The target was a BlaI/MecI/CopY family transcriptional regulator.

Target sequence: MTDPKPTDAELQLLRILWSIGPNTVREVHRHLEALRGTDVAYTTVLKLLQVMHDKGLVARDTSERSHVYAPTFAEDQVTGALVDDLVRKAFDGSASRLVMRALSDRPADPDEIAEIRALLDRLEER

Starting antibody Fv, numbered sequentially along each chain: VH: EVTLKESGPALVKPTQTLTLTCTFSGFSFSTGRYTVGWIRQPPGKALEWLANIYADGVENYNPSLKNRLTISKDTSKNQVVLTMTNMDPVDTATYYCARSRKPGFNVWGQGTMVTVSS VL: DIQMTQSPSSLSASVGDRVTITCLASEDIYNYLAWYQQKPGKAPKLLIYAAKKLQSGVPSRFSGSGSGTDYTLTISSLQPEDFATYYCQQGSLSSLTFGGGTKVEIK

Co-folded model of the target and the binder:
């Protein structure tokens, strides 16, 4: 089954909605400008959300004066699809190669390492 | 391990400004993913949301209190600061900071009791 | 502002009872509702987020249901450690509102 593939701009808006919850164009616009550190036209965000609605990436509730947009896919579903694609394209189908590459030559964060160990422990229980 | 700790005065006189600091560790308060908020609870009463700040810098305030509240962050110090002006005895409460990555505060500080009296 | 009406404000129950607590929102909150447990002198603990999703480490006897404006927390078989105060909280539209709380006491 082929999952939808958001563009970079669409993924950024999905990440905003996964973070702030269902919201209006105005609130998505506030967050997008903050994240990019530049002015973004309100109509650009409106048009993106409308296109994303047409593509099935977001649902739109029109029952209130300001329309509310919500993601139709869970973050894990979309990020999982992106990871699967990268594993296939760049890592010969090897998730372990991707993980090793992602962790190589980076400073240790003890809390992040603890989270990774906890994940590995759970996987070993299978 | 993710931790949050509230600090500030235990006693404030009416009309004074309260400044509370939330110091956190165990996560990067980088752009776009985390929210830190302030919630208070008067003794024996319900929780009341005060303000949020997102990692991207967007601020949201309880509309009934927004004229009295300012929330800010200092990411170099791993801190979020709440300022509340014109304190009154009805503002006596335990003040919590809390964090979420998704809707719902899943990590809370222990809270700090602030008493407002002459 | 979205108003949250939580009921009942208190209830008495015995170990093993099925307990339900309800929250009514003044407008649609799109399933962005959380449930918290709070014991005296402690910070709240997240139980349920997104109306139905169980937070990690929370026993499966806790469940959330509902949609639109009507939401329910259910404890299927009350345990001694479940005597506490419970709060709902809506978090949609960049505005957060807590319900008034429900104190669950031992009968």
């Amino acid at each position: 089954m082929t999952d939808p593939k958001p563009t970079d701009a669409e993924l950024q808006l999905l990440r905003i909605l996964w973070s702030i919850g269902p919201n209006t164009v105005r609130e998505v616009h506030r967050h997008l400008e903050a994240l990019r550190g530049t002015d973004v036209a309100y109509t650009t965000v409106l048009k993106l959300l409308q296109v994303m609605h047409d593509k099935g990436l977001v649902a739109r509730d029109t029952s209130e004066r300001s329309h509310v947009y919500a993601p139709t896919f869970a973050e894990d579903q979309v990020t999982g699809a992106l990871v699967d694609d990268l594993v296939r394209k760049a890592f010969d189908g090897s998730a372990s190669r991707l993980v090793m590459r992602a962790l190589s030559d980076r400073p240790a964060d003890p809390d992040e390492i603890a989270e990774i160990r906890a994940l590995l422990d759970r996987l070993e229980e299978r | 391990e993710v931790t949050l700790k509230e600090s500030g005065p235990a006693l404030v006189k009416p009309t004074q400004t309260l400044t509370l600091t939330c110091t956190f560790s165990g996560f990067s308060f980088s752009t776009g993913r985390y929210t830190v908020g302030w919630i208070r609870q008067p003794p024996g009463k319900a929780l009341e949301w005060l303000a949020n700040i997102y990692a991207d810098g967007v601020e949201n305030y309880n509309p009934s209190l927004k004229n009295r509240l300012t929330i800010s962050k200092d990411t170099s110090k791993n801190q979020v600061v709440l300022t509340m002006t014109n304190m009154d005895p009805v503002d006596t409460a335990t003040y919590y900071c809390a964090r979420s990555r998704k809707p719902g505060f899943n990590v809370w500080g222990q809270g700090t009791m602030v008493t407002v009296s002459s | 502002d979205i108003q949250m009406t939580q009921s009942p404000s208190s209830l008495s129950a015995s170990v093993g009872d099925r307990v339900t607590i309800t929250c009514l929102a003044s407008e649609d909150i799109y399933n962005y509702l959380a449930w918290y447990q709070q014991k005296p002198g402690k910070a709240p603990k997240l139980l349920i987020y997104a109306a139905k999703k169980l937070q990690s480490g929370v026993p499966s006897r806790f469940s959330g249901s509902g949609s639109g404006t009507d939401y329910t927390l259910t404890i299927s078989s009350l345990q001694p450690e479940d005597f506490a105060t419970y709060y709902c909280q809506q978090g949609s539209l960049s505005s957060l509102t807590f319900g008034g709380g429900t104190k669950v006491e031992i009968k």

However plausible, the structures and binding effects described here were computed, not measured.

The first variant, heavy Thr31Val + light Tyr30Ala + light Leu93Tyr, was predicted to diminish binding. Light Tyr30 had lain against target Pro22, Asp61 and Val68, hydrogen-bonding to Asp61, whereas alanine only grazed Pro22. Light 93 lost its backbone hydrogen bond with target Pro22 and its packing against Asn23 and Val68. Heavy 31 made no lasting contact either way, so the light chain probably bore the cost.

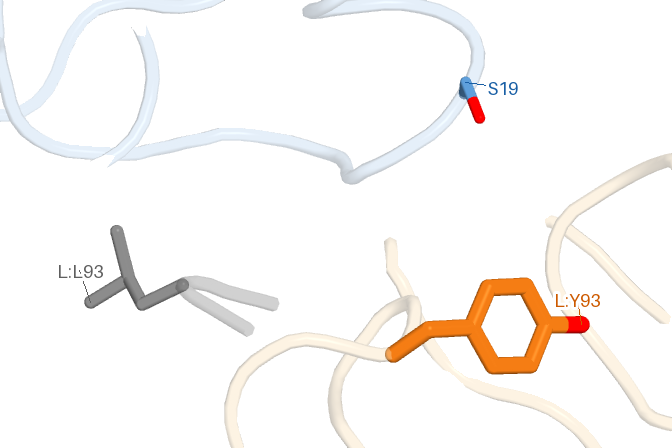
Light Leu93Tyr near target Ser19, with the old binder laid onto the new pose (old side chain gray, new orange, target blue). Only one of the repeated predictions is pictured each time, with dashes for its possible hydrogen bonds; the description keeps to bonds found in a majority of the models.

Heavy Asp56Met + heavy Glu59Asp, also made from the starting design, was computed to be unfavorable. Methionine still met target Ala34 and Leu35 but gave up the hydrogen bond to His31. Heavy Asp59 kept a backbone bond to target Arg30 and added a salt bridge, apparently too little to compensate.

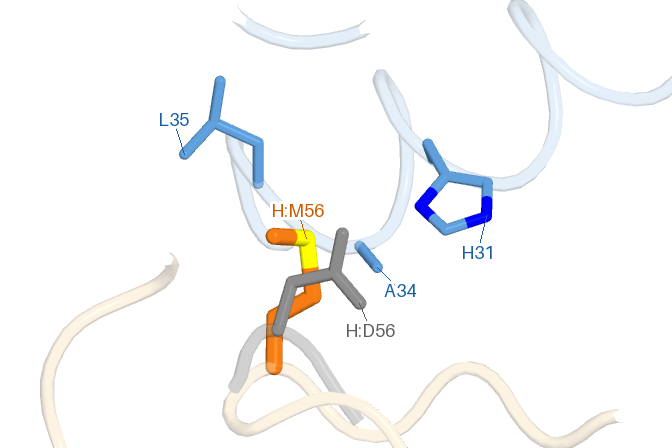
Heavy Asp56Met beside target His31, Ala34 and Leu35.

Heavy Gly26Tyr + light Glu27Tyr + light Gly91Asn was predicted to boost binding and became the best design so far. In CDR-L1, light Glu27 had sat near the similarly negative target Glu64; tyrosine instead packed against it and formed a hydrogen bond. Relieving that repulsion plausibly helped, although no change was tested alone. The other two positions only brushed the target. Elsewhere, heavy Asn60 gained a hydrogen bond to target Glu27, while light Tyr30 lost its bond to target Asp61.

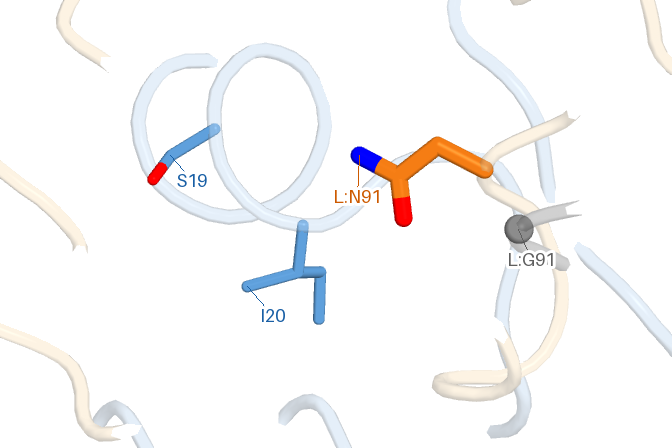
Light Gly91Asn with target Ser19 and Ile20.

Against this new baseline, heavy Tyr26Phe + light Leu93Val was computed to be unfavorable. Phenylalanine settled against target Pro110, but the shorter, beta-branched valine in CDR-L3 lost both the backbone bond to target Pro22 and the contact with Val68. Those losses seemed to outweigh the new heavy-chain contacts.

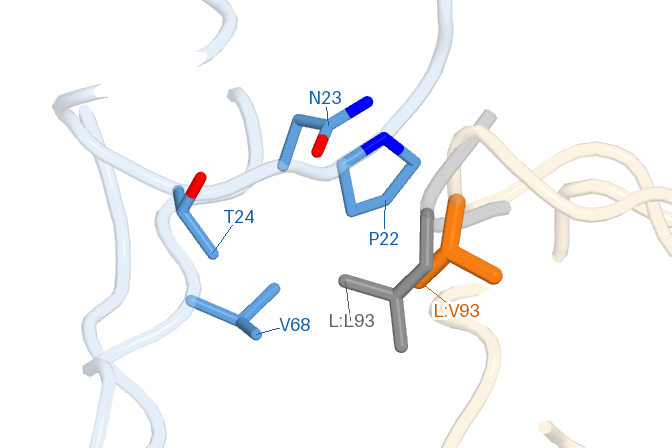
Light Leu93Val among target Pro22, Asn23, Thr24 and Val68.

Predicted binding diminished sharply with heavy Val58Glu + light Ser92Ile. Heavy Val58 had rested against target Arg30 and His31, and light Ser92 against target Pro22. Burying a charge or crowding the proline could have been costly, but the variant could not be placed reliably, so the cause remained open.

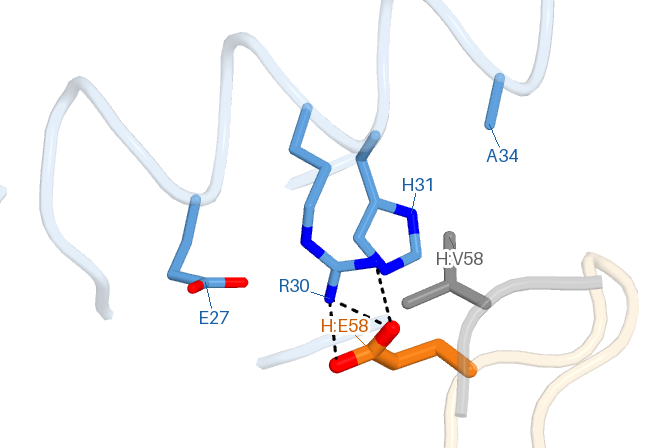
Heavy Val58Glu with target Glu27, Arg30, His31 and Ala34.

Heavy Tyr54Arg + light Leu93Asp was computed to be strongly unfavorable. The tyrosine, in CDR-H2, had covered target Ile20 and His31, and the leucine had met target Val68. Charged side chains probably suited these packing sites poorly, though no trustworthy binding geometry emerged to show it.

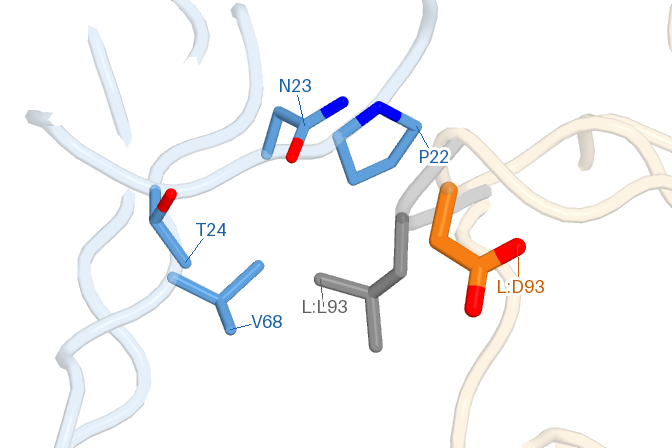
Light Leu93Asp laid onto the earlier design's pose, near target Pro22, Asn23 and Val68.

Heavy Asp56Tyr + light Tyr32Phe was computed to be favorable and was carried forward as the best design so far. Heavy Tyr56 kept the hydrogen bond to target His31 and the contacts with Ala34 and Leu35, while also packing against His31 itself. Light Phe32 extended its contacts from target Gly21 and Pro22 to Trp18 and Pro71, a largely nonpolar patch that may prefer a ring without a hydroxyl. Light Ser92 also gained a hydrogen bond to the target Pro22 backbone, and heavy Asn60 switched from target Glu27 to Arg30. Either change, or both, could have supplied the gain.

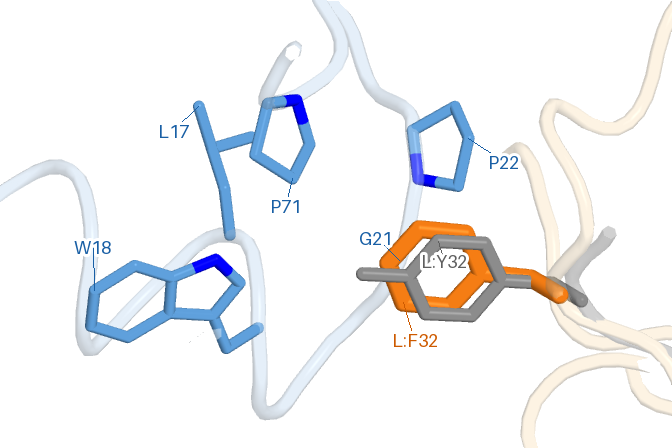
Light Tyr32Phe among target Leu17, Trp18, Gly21, Pro22 and Pro71.

Heavy Asn60Asp + light Asn91Gln left predicted binding about the same and was not kept. The aspartate formed a salt bridge with target Arg30 but approached the negative target Glu27. Glutamine hydrogen-bonded to the target Ile20 backbone, while light Ser92 lost its bond. Gains and losses may have cancelled.

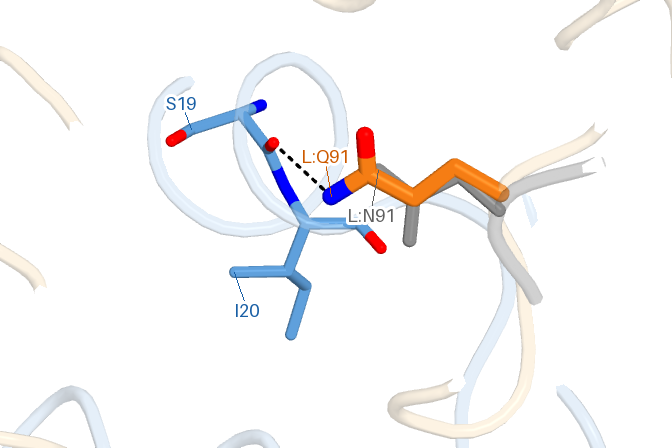
Light Asn91Gln beside target Ser19 and Ile20.

Heavy Tyr56Trp + light Ser94Lys was computed to be neutral and was set aside. Tryptophan, another aromatic hydrogen-bond donor, preserved the bond to target His31 and also reached Ser19. Lysine exchanged serine's hydrogen bonds to target Asn23 and Glu27 for a salt bridge with that glutamate, perhaps offset by the nearby positive target Arg30.

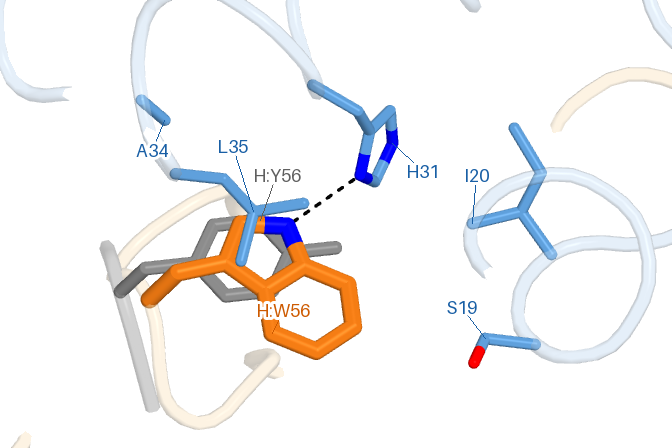
Heavy Tyr56Trp with target Ser19, His31, Ala34 and Leu35.

With heavy Val58Ile + heavy Ser100Ala, predicted binding hardly moved, and the best design so far stood. Isoleucine reached target Arg30 and Ala34 as well as His31, and heavy Arg101 gained a salt bridge to target Glu75, but heavy Glu59 lost its backbone bond to target Arg30. Heavy 100, in CDR-H3, had no persistent contact before or after.

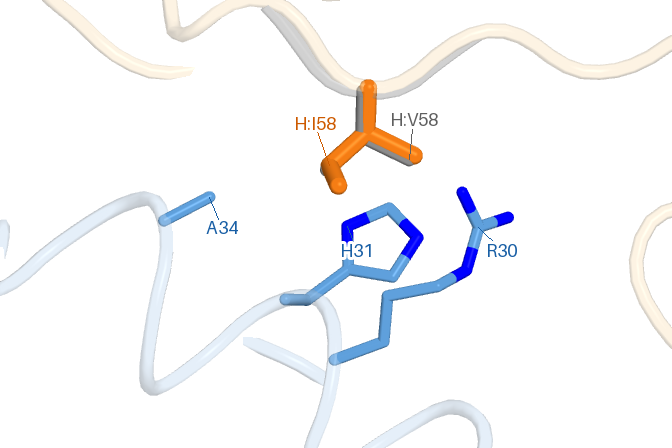
Heavy Val58Ile beside target Arg30, His31 and Ala34.

Heavy Tyr54His + light Phe32Trp + light Leu93Val was predicted to diminish binding greatly. It altered three packing residues at once, shrinking the ring on target Ile20, enlarging the one on target Pro22 and shortening the side chain on target Val68. Without a dependable model of the complex, the damage could not be apportioned.

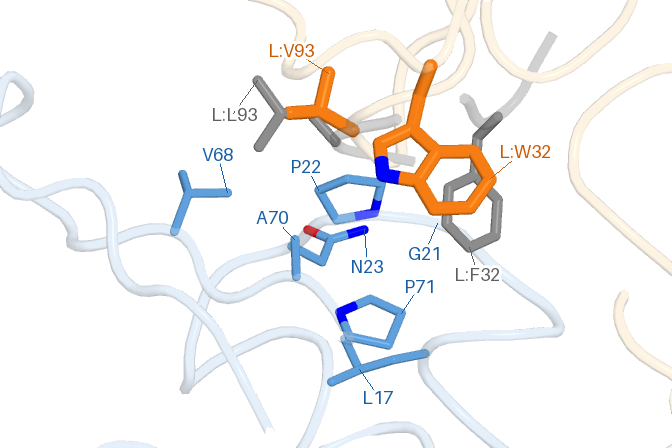
Light Phe32Trp + light Leu93Val with target Gly21, Pro22, Val68 and Pro71.

The computed effect of heavy Tyr54Leu + light Ser92Arg + light Ser94Arg was highly unfavorable. Leucine retained target His31 but lost Ile20, and light Arg92 gave up serine's hydrogen bond and packing at target Pro22. Light Arg94 paired with target Glu27 near Arg30, much as the tolerated lysine had, which suggested that the other two changes mattered more.

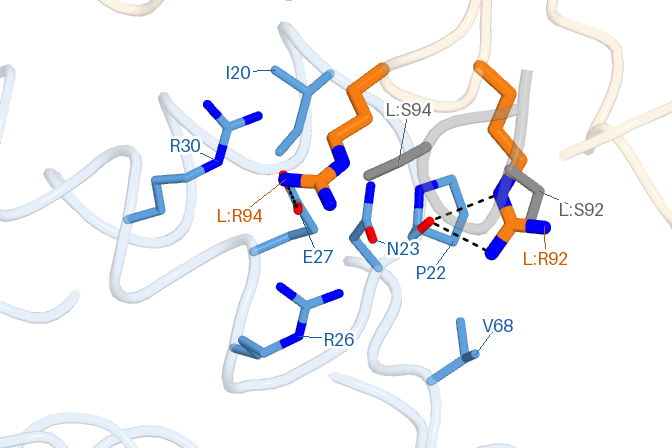
Light Ser92Arg + light Ser94Arg with target Pro22, Glu27, Arg30 and Val68.

Light Phe32Leu + light Leu93His diminished predicted binding by a wide margin. Of the ring's partners on the target, leucine kept only Gly21, while histidine made no stable contact. Light Ser92 lost its hydrogen bond too, so the grip around target Pro22 appeared to have loosened as a whole.

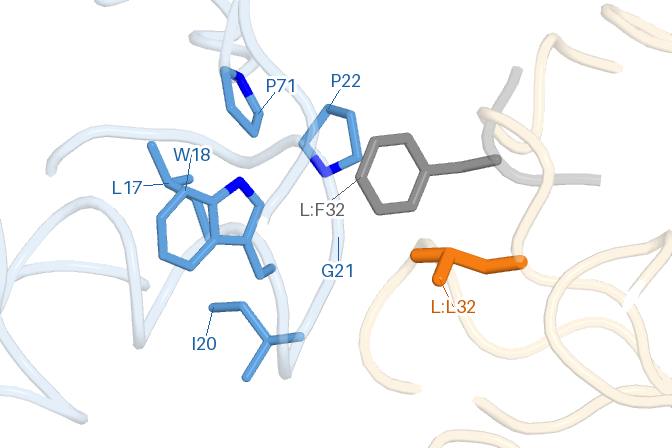
Light Phe32Leu among target Trp18, Gly21, Pro22 and Pro71.

Heavy Val58Ile + light Tyr30Phe + light Ser95Thr made little computed difference and was not adopted. Isoleucine again traded a neighbor's backbone bond for wider packing, and light 95 made no steady contact. Light Phe30 retained target Pro22 and Ala70 and added Asp61, implying that the tyrosine hydroxyl was dispensable here.

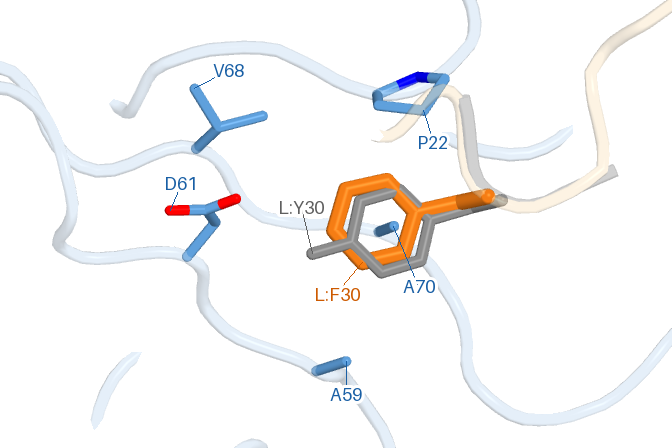
Light Tyr30Phe beside target Pro22, Asp61 and Ala70.

Light Tyr27Asn + light Ile29Thr + light Leu93Phe was computed to be unfavorable. The shorter asparagine lost the hydrogen bond to target Glu64, while light 29 still only skimmed target Pro22. Phenylalanine preserved leucine's contacts, so it could not simply be blamed. The loss of the light Ser92 bond, and of heavy Pro103 packing against target Ser19, may also have contributed.

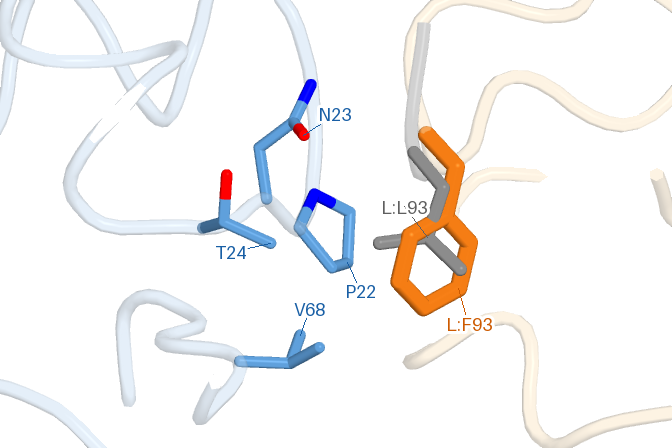
Light Leu93Phe with target Pro22, Asn23, Thr24 and Val68.

Light Tyr30Gly + light Ser94Gly was predicted to diminish binding. Removing these side chains erased the packing against target Pro22 and Ala70 and the hydrogen bonds to target Asn23 and Glu27. Glycine may also have made both loops more flexible. A new bond from light Tyr27 to target Asp61 evidently fell short of compensating.

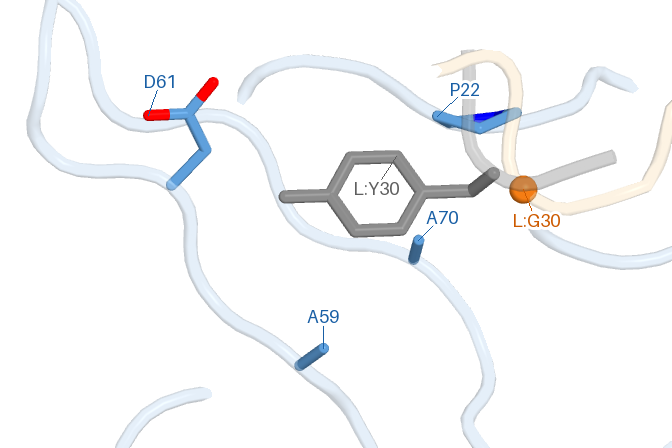
Light Tyr30Gly near target Pro22, Ala59, Asp61 and Ala70.

The best design overall carried heavy Gly26Tyr + heavy Asp56Tyr + light Glu27Tyr + light Tyr32Phe + light Gly91Asn, and was predicted to bind far better than the starting antibody.

Final sequence: VH: EVTLKESGPALVKPTQTLTLTCTFSYFSFSTGRYTVGWIRQPPGKALEWLANIYAYGVENYNPSLKNRLTISKDTSKNQVVLTMTNMDPVDTATYYCARSRKPGFNVWGQGTMVTVSS VL: DIQMTQSPSSLSASVGDRVTITCLASYDIYNFLAWYQQKPGKAPKLLIYAAKKLQSGVPSRFSGSGSGTDYTLTISSLQPEDFATYYCQQNSLSSLTFGGGTKVEIK

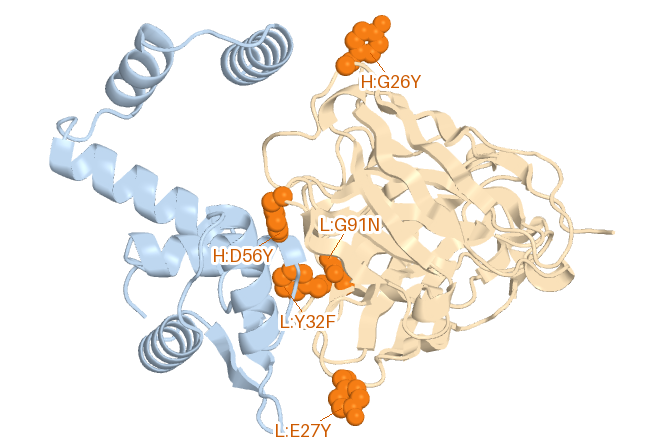
The final complex, with the target pale blue, the binder pale orange and side chains that differ from the start as orange spheres.

The predictions favored a light chain that enclosed the target loop around Pro22: phenylalanine at light 32, tyrosine or phenylalanine at light 30, and a small hydrogen-bonding serine at light 92. Leucine at light 93 joined a backbone bond to that proline with packing against target Val68; every variant replacing it fared worse, though always alongside other changes. Facing target Glu64, the preferred designs had a neutral tyrosine at light 27.

On the heavy chain, the predictions favored CDR-H2 packing around target His31, with tyrosine at heavy 54, an aromatic hydrogen-bond donor at heavy 56, and valine or isoleucine at heavy 58. They argued against putting charges into these packing sites or removing the rings around target Pro22. Variants that added salt bridges to target Glu27 or Arg30, two neighboring opposite charges, brought no predicted gain.